# Designing a minibinder for Cgi-121

How does a small protein grip a surface where oily and charged groups sit side by side? Hydrophobic side chains favor burial, while charges give up their water reluctantly unless they find a partner. This site on the kinase binding protein Cgi-121 from Sarcocystidae mixes both across its helices and loops.

The target sequence: MESCSGCRSDFYPSAHMQDQERSEGTPAEEAPLVTYCLDPLRPDIHVTIGLCVGVTNGAEVFEESIRRSPGATEGVTSDVGISVRTSRDRTEQRKTGERGDHTSAVSGDSTGFSDRSPLPFSCWLCMNPASLVSVDQILLGVLRAVEHFEEGSMKTNDVKKEILYCASPSRNIAQALQHLGLQPDMRELVLVMVQMSEEQQRSTCSRIKGAWLGLAHMSELRDAKRISSFIHCTSDEEKLPGGLEAAVMGRIACKYI

The starting minibinder, 63 residues long: MTIEEKLLEVVEELVKKHPKVKKYPDKLYDVFRLLLVRNKANSVEQVDDVFAAFKYELDRKLK

This is the structural model for those sequences.
């Protein structure tokens, strides 16, 4: 038995004996996550999103969300899965097999670095639901961050921060991270999981202690005044089709023009 | 006309009005296609509504 589901070293109240914790720790149903593909542009990229409220371990989640696994940020050159996928079906193979000449430049070319540009990461991060207008904001942020990563043009030193930055309508990195990023004392969060397996998704969700809601509830947690103030939204802009959501998306789409 | 043809028309109008935009045409197309898919535009007439805020932001930013 989880013997300490009981009362053990005699601390009289033991939270581990309470059925509520057992129910929370082993729920009968999965969190209501939704998986999106970035089609038609990047159908190879999957983003799984969940909404968690009543979060009681926000400080732990925050520390985990900013922690880098060994080689995760620069793991693009080690074999975290980078060297695996897209190298197998390219003209590069043909070119390499055809040279036939034996200059030393050929061996440098066949190192594979230049023909290895698959998406090299899986990660998770959290966003502040008060600052989000929709799922589309998140998906555009992931798309842009992946593009920056692949082009070597990231503005931040970490893919998770780059996603937060790219999903923000601000060109100020510190403001973007503060506006959209998780804080340790938050009790609501949006979990964003990029290229993670179902097992990794379940493992990540199990580390967040709270109640999982369907994404339709995101609009209930949105803080329109916070968002409008952050982008300096005008009344004329709010009257346009799509209102505040469209205004935020327009800022993000025009960000580098 | 198709939705793709309308998208090209929107981009051409934006480049005509804001010539500096033509430096980024591939990125604009990618963003616009994602926005169209995610905003569920189902007709040529809905495309203009999807991009109204983007046009407003371009006007603000490039003036």
């Amino acid at each position: 038995m989880e013997s300490c589901s009981g009362c053990r070293s005699d601390f009289y109240p033991s939270a581990h004996m309470q059925d509520q914790e057992r129910s929370e720790g082993t729920p009968a149903e999965e969190a209501p996550l939704v998986t999106y593909c970035l089609d038609p542009l990047r159908p190879d990229i999957h983003v799984t999103i969940g909404l968690c409220v009543g979060v009681t371990n926000g400080a732990e989640v925050f520390e985990e969300s900013i922690r880098r696994s060994p080689g995760a940020t620069e793991g693009v050159t080690s074999d975290v899965g980078i060297s695996v996928r897209t190298s197998r079906d390219r003209t590069e193979q043909r070119k390499t097999g055809e040279r036939g000449d034996h200059t030393s430049a050929v061996s440098g070319d066949s190192t594979g670095f230049s023909d290895r540009s698959p998406l090299p990461f899986s990660c998770w991060l959290c966003m502040n639901p008060a600052s989000l207008v929709s799922v589309d904001q998140i998906l555009l942020g992931v798309l842009r961050a992946v593009e920056h990563f692949e082009e070597g043009s990231m503005k931040t030193n970490d893919v998770k921060k780059e996603i937060l930055y790219c999903a923000s309508p601000s060109r100020n990195i510190a403001q973007a991270l503060q506006h959209l990023g998780l804080q340790p004392d938050m009790r609501e969060l949006v979990l964003v999981m990029v290229q993670m397996s179902e097992e990794q998704q379940r493992s990540t969700c199990s580390r967040i202690k709270g109640a999982w809601l369907g994404l339709a509830h995101m609009s209930e947690l949105r803080d329109a005044k916070r968002i409008s103030s952050f982008i300096h939204c005008t009344s004329d802009e709010e009257k346009l089709p799509g209102g505040l959501e469209a205004a935020v998306m327009g800022r993000i789409a025009c960000k580098y023009i | 006309m198709t939705i793709e043809e309308k998208l090209l028309e929107v981009v051409e109008e934006l480049v005509k009005k804001h010539p500096k935009v033509k430096k980024y045409p591939d990125k604009l197309y990618d963003v616009f296609r994602l926005l169209l898919v995610r905003n569920k535009a189902n007709s040529v007439e809905q495309v203009d509504d999807v991009f109204a805020a983007f046009k407003y932001e371009l006007d603000r930013k490039l003036k």

All structures and effects on binding here are computed, not measured. Each variant is built on, and compared with, the best design so far, called the incumbent. Substitutions always refer to the binder.

1. Does the binder attach better after L34F+A52P? No, it is predicted to attach about as before. In binder helix 3, Leu34 touches only target Leu140, whereas Phe34 also reaches target Leu38, Leu139 and Leu143. In helix 4, Pro52 rests on target Pro241 just as alanine does. The wider contact brings no net gain, perhaps because proline has an offsetting cost, and the starting design stays.

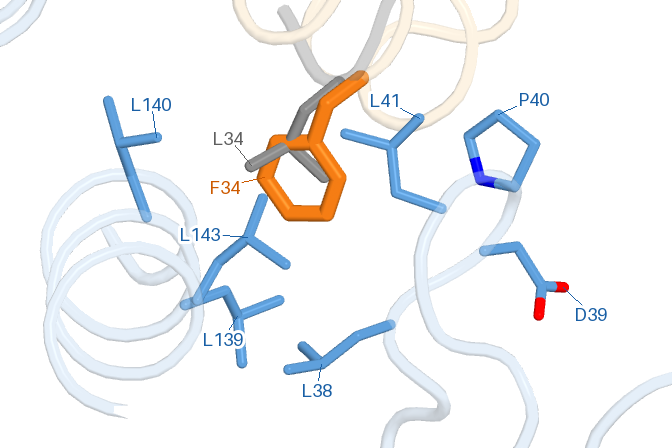
L34F, with the old side chain in gray, the new in orange, and target residues including Leu139, Leu140 and Leu143 in blue. The close-ups each come from a single predicted structure, whose polar contacts are dashed; some don't hold up in repeat predictions, and the text doesn't count them.

2. Does L35S+R38E hurt binding? Yes, it is predicted to. In the incumbent's helix 3, Leu35 lies against target Met249, and Arg38 forms a salt bridge with target Asp136. The variant cannot be placed reliably, so its contacts are unknown. Losing a hydrophobic side chain and facing one acid with another are both plausible causes.

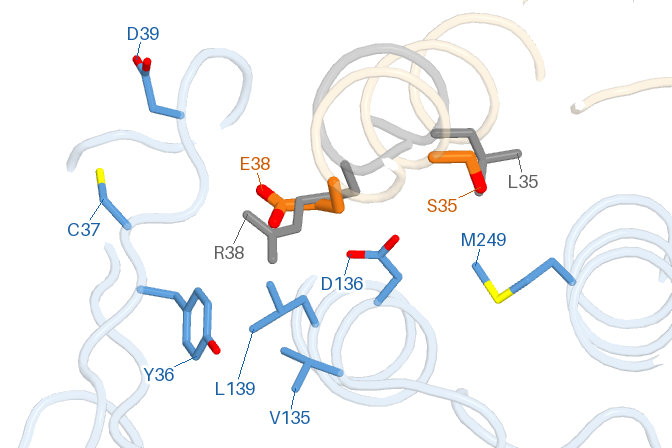
L35S and R38E, with target residues including Tyr36, Asp136 and Met249.

3. How does E13A+L34F compare with the incumbent? It comes out ahead in predicted affinity. Phe34 again spreads from target Leu140 onto the neighboring leucines, while position 13, in binder helix 1, makes no lasting contact as either residue. A broad ring covering an oily patch is the likelier explanation, though Ala13 may contribute indirectly. Both substitutions carry forward.

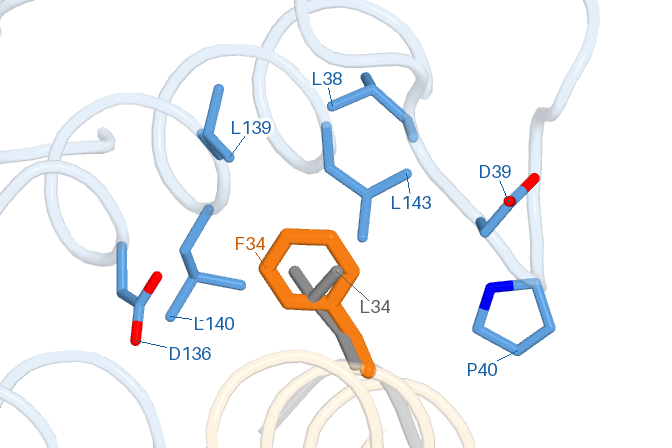
L34F beside target Leu38, Leu139, Leu140 and Leu143.

4. Is V37H+F54I likely to gain or lose affinity? It is predicted to gain. In helix 3, His37 keeps valine's contact with target Pro40 and adds target Asp39, a suitable neighbor for a polar ring. In helix 4, Ile54 holds on to target Ala253 and Cys254 but gives up Gly250. Either change could be responsible, and both join the incumbent.

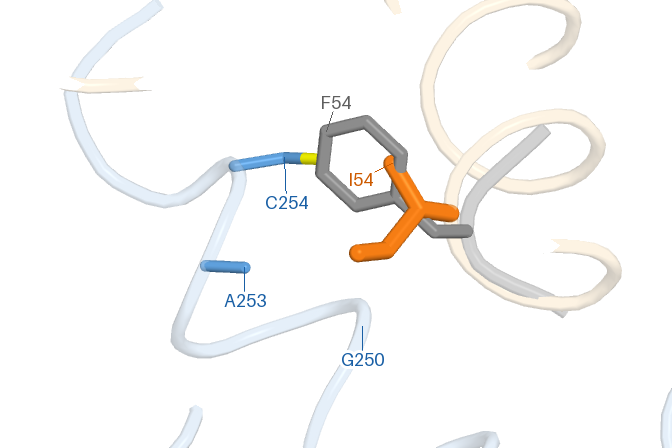
F54I with target Gly250, Ala253 and Cys254.

5. Is D30A+F34Q worse at binding than the incumbent? Yes, far worse in the prediction. Ala30, in helix 3, touches target Leu41 as aspartate does. Gln34 hydrogen-bonds to the backbone of target Asp39 and touches Leu41 and Leu143, but leaves Leu139 and Leu140. The salt bridge from binder Lys27 to target Glu147 also goes. A hydrogen bond seems a poor trade for covering those leucines.

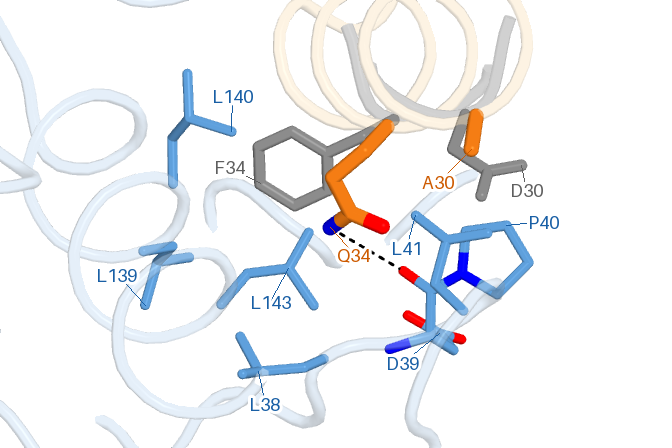
D30A and F34Q near target Asp39, Leu41, Leu139, Leu140 and Leu143.

6. Does D30M+F34H make the binder attach better? No, it is expected to attach far less well. Met30 extends beyond target Leu41 to Leu143, Arg144 and Glu147. His34 keeps target Leu139 and Leu140 and bonds to the backbone of Asp136, but loses Leu143. Despite the added contacts, a smaller, more polar ring apparently suits this patch poorly, although methionine may share the blame.

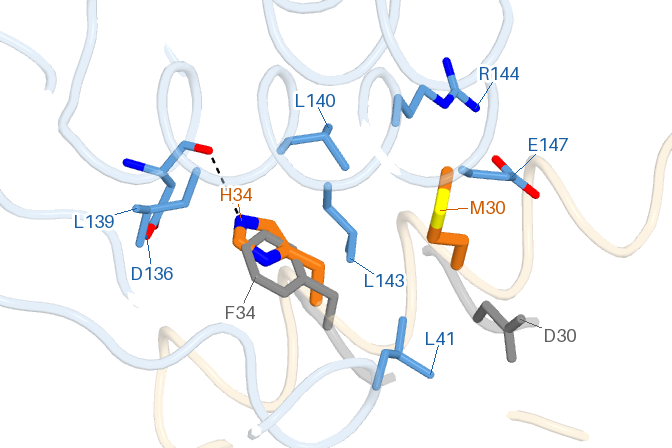
D30M and F34H among target Leu41, Asp136, Leu140, Leu143 and Glu147.

7. Does K27R+L62T hurt binding? Yes, computed binding weakens. Lys27, in helix 3, pairs with target Glu147 and Glu151. Arg27 loses both salt bridges and lies against the like-charged target Arg144, making a backbone hydrogen bond. Near the end of helix 4, Thr62 gives up leucine's faint touch on target Ile257. The lost charge pairs look like the larger cost.

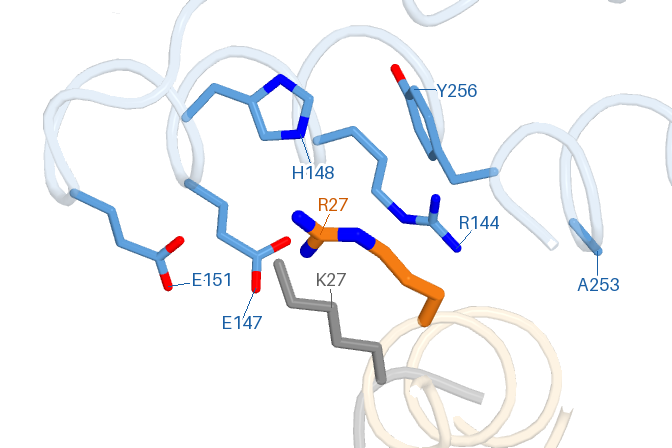
K27R with target Arg144, Glu147 and Glu151.

8. How does A53Y+L58F measure up to the incumbent? Its predicted affinity falls short. In helix 4, Ala53 touches only target Ala246, while Tyr53 adds target Leu240, Ala247 and a hydrogen bond to Glu237. Phe58 meets target Cys254 and Ile257, as leucine does. Binder Ala52 loses target Pro241, so the two bulky rings may disturb how the helix sits.

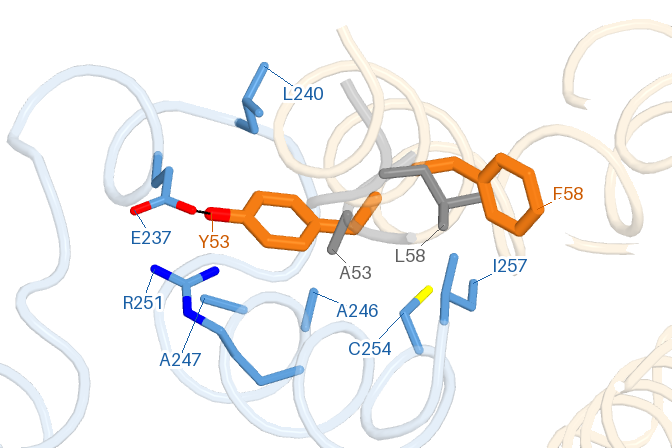
A53Y and L58F with target Glu237, Leu240, Ala246, Cys254 and Ile257.

9. Is I54F+K61V a worse binder than the incumbent? Yes, it is modelled as worse. The restored Phe54 touches target Gly250 and Ala253 but not Cys254. Further along helix 4, Val61 cannot make lysine's hydrogen bonds to the backbone of target Cys254 and Lys255. This agrees with a preference for Ile54, but the lost bonds could equally explain it.

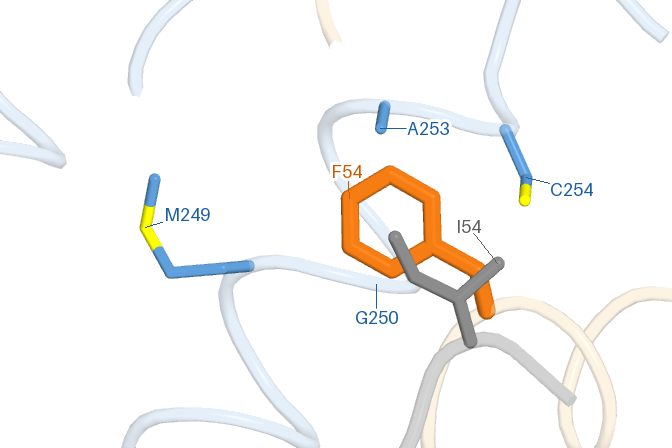
I54F beside target Met249, Gly250, Ala253 and Cys254.

10. Should A53V+L58H gain or lose affinity? Probably neither, as predicted affinity holds. Val53 reaches past target Ala246 to Glu237, Leu240 and Ala247, while His58 keeps target Ile257 but loses Cys254. Binder Tyr56 also loses its hydrogen bond to target Thr234. Gains and losses may cancel, and the incumbent stays.

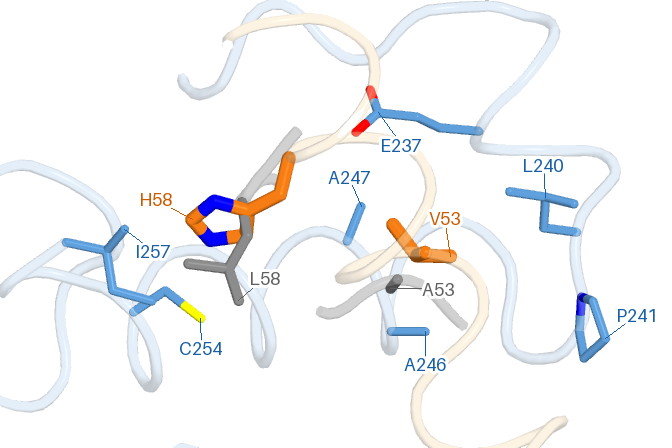
A53V and L58H with target Glu237, Leu240, Ala246, Cys254 and Ile257.

11. Does the binder attach better with F34A+A52N? No, its predicted attachment is far weaker. Ala34 only grazes target Leu140, and Asn52 trades target Pro241 for a slight touch on Leu240. The binder shifts, and its Lys27 loses both salt bridges. A methyl group probably cannot anchor helix 3 as the phenyl ring does.

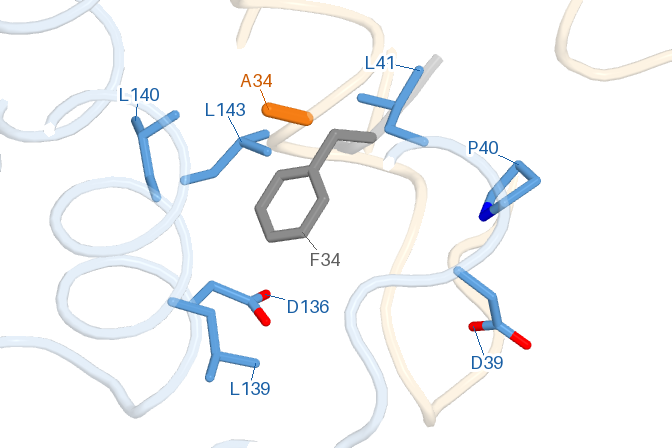
F34A facing target Leu139, Leu140 and Leu143.

12. Does V31D+R33W harm binding? Yes, according to the prediction. In helix 3, Val31 sits against target Leu140 and Ala253, and Asp31 exchanges these for a salt bridge with target Arg144. Trp33 touches target Pro40 just as arginine does. The new charge pair probably fails to repay the cost of putting a carboxylate in hydrophobic surroundings.

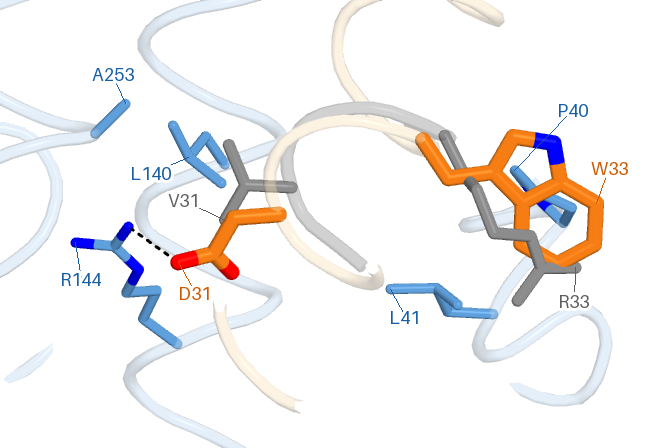
V31D and R33W with target Pro40, Leu140, Arg144 and Ala253.

13. How does A53P+E57Q compare with the incumbent? It is predicted to bind more strongly. Pro53 adds target Leu240 to alanine's contact with Ala246. Glu57, also in helix 4, forms a salt bridge with target Arg251 but sits close to the negative target Glu237. Neutral Gln57 instead hydrogen-bonds to Glu237 and to the backbone of target Ala247 and Arg251. Turning repulsion into hydrogen bonding plausibly helps, as may proline's compact packing. Both carry forward.

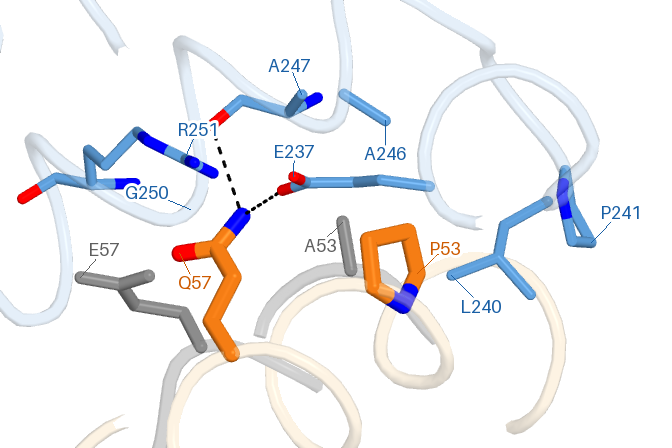
A53P and E57Q among target Glu237, Leu240, Ala246, Ala247 and Arg251.

14. Is N39Q+Y56L likely to gain or lose affinity? It is expected to lose. In helix 3, Gln39 brushes target Asp136, where asparagine has no stable contact. In helix 4, Leu56 keeps tyrosine's contacts with target Asp236, Glu237 and Leu240 but lacks its hydrogen bond to Thr234. Binder Arg60 picks up that threonine, apparently without making up for the missing ring and hydroxyl.

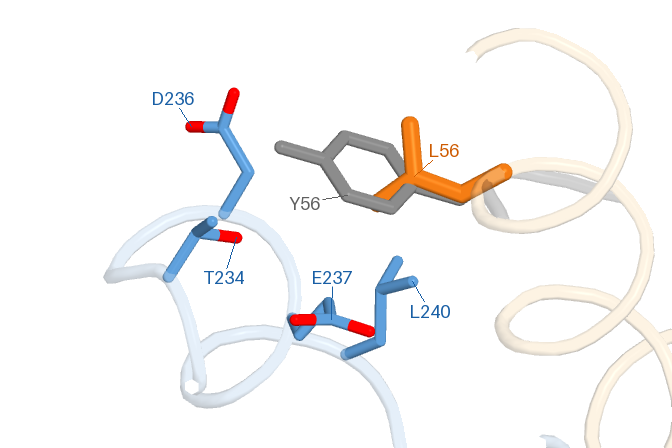
Y56L with target Thr234, Asp236, Glu237 and Leu240.

15. Does L28I+Q57K bind worse than the incumbent? Yes, its computed binding is weaker. Ile28, in helix 3, touches target Ile257 as leucine does. Lys57 still lies against target Arg251, but loses glutamine's hydrogen bonds and comes near the positive target Arg171. With both kinds of charge nearby, this position seems to suit a neutral amide.

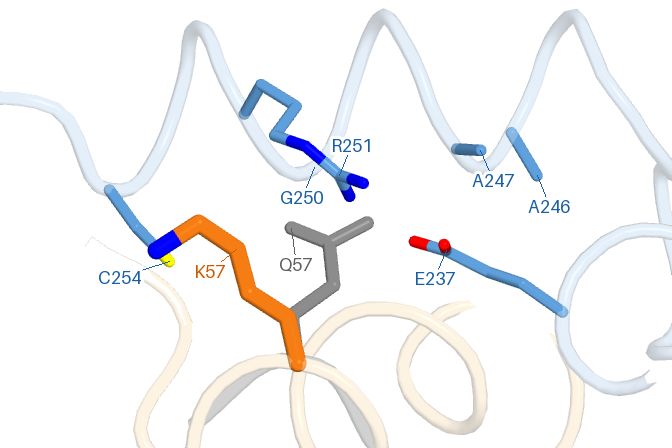
Q57K beside target Glu237, Ala247, Gly250 and Arg251.

16. Does V10R+F34L improve attachment? No, the binder is predicted to attach far less well. Position 10, in helix 1, has no lasting target contact before or after. Leu34 keeps target Leu140 but loses Leu139 and Leu143, and the binder shifts position. This again points to the phenyl ring, though Arg10 could also unsettle the binder's own fold.

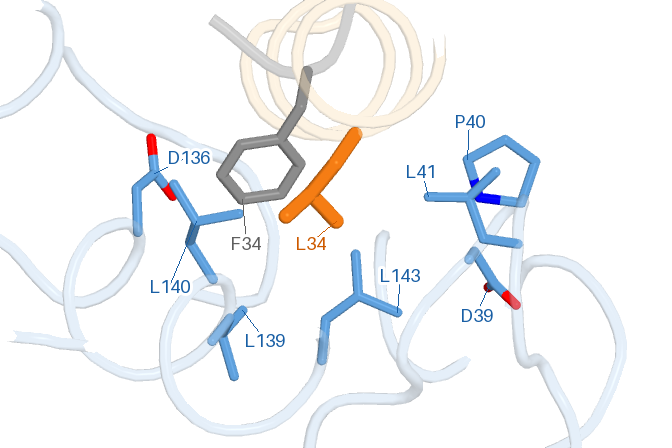
F34L facing target Leu139, Leu140 and Leu143.

The best design is variant 13, which carries E13A+L34F+V37H+A53P+F54I+E57Q. It is predicted to bind far better than the starting design, and its interface is modelled with confidence.

Its sequence: MTIEEKLLEVVEALVKKHPKVKKYPDKLYDVFRFLLHRNKANSVEQVDDVFAPIKYQLDRKLK

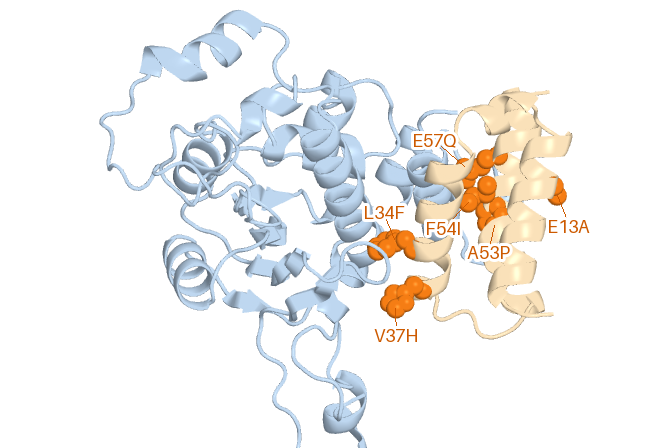
The final complex, with the target in pale blue, the binder in pale orange, and side chains that differ from the start as orange spheres.

What does this target want from a binder? Every variant changes two residues, so lessons about single positions are inferences. On binder helix 3, the predictions most clearly favor Phe34 over target Leu139, Leu140 and Leu143: every variant replacing it with something smaller or more polar fares far worse. Around it, they favor hydrophobic Val31, His37 beside target Asp39 and Pro40, Lys27 paired with target Glu147 and Glu151, and Arg38 paired with target Asp136.

On helix 4, they favor compact Pro53 and Ile54, Tyr56 bonded to target Thr234, and neutral Gln57 between target Glu237 and Arg251, with Leu58 resting on target Cys254 and Ile257. They argue against acids at binder positions 31 and 38, arginine at 27, large rings at 53 and 58 together, and either charge at 57. Above all, they favor keeping the target's leucine patch covered, even when uncovering it would offer a new hydrogen bond or salt bridge.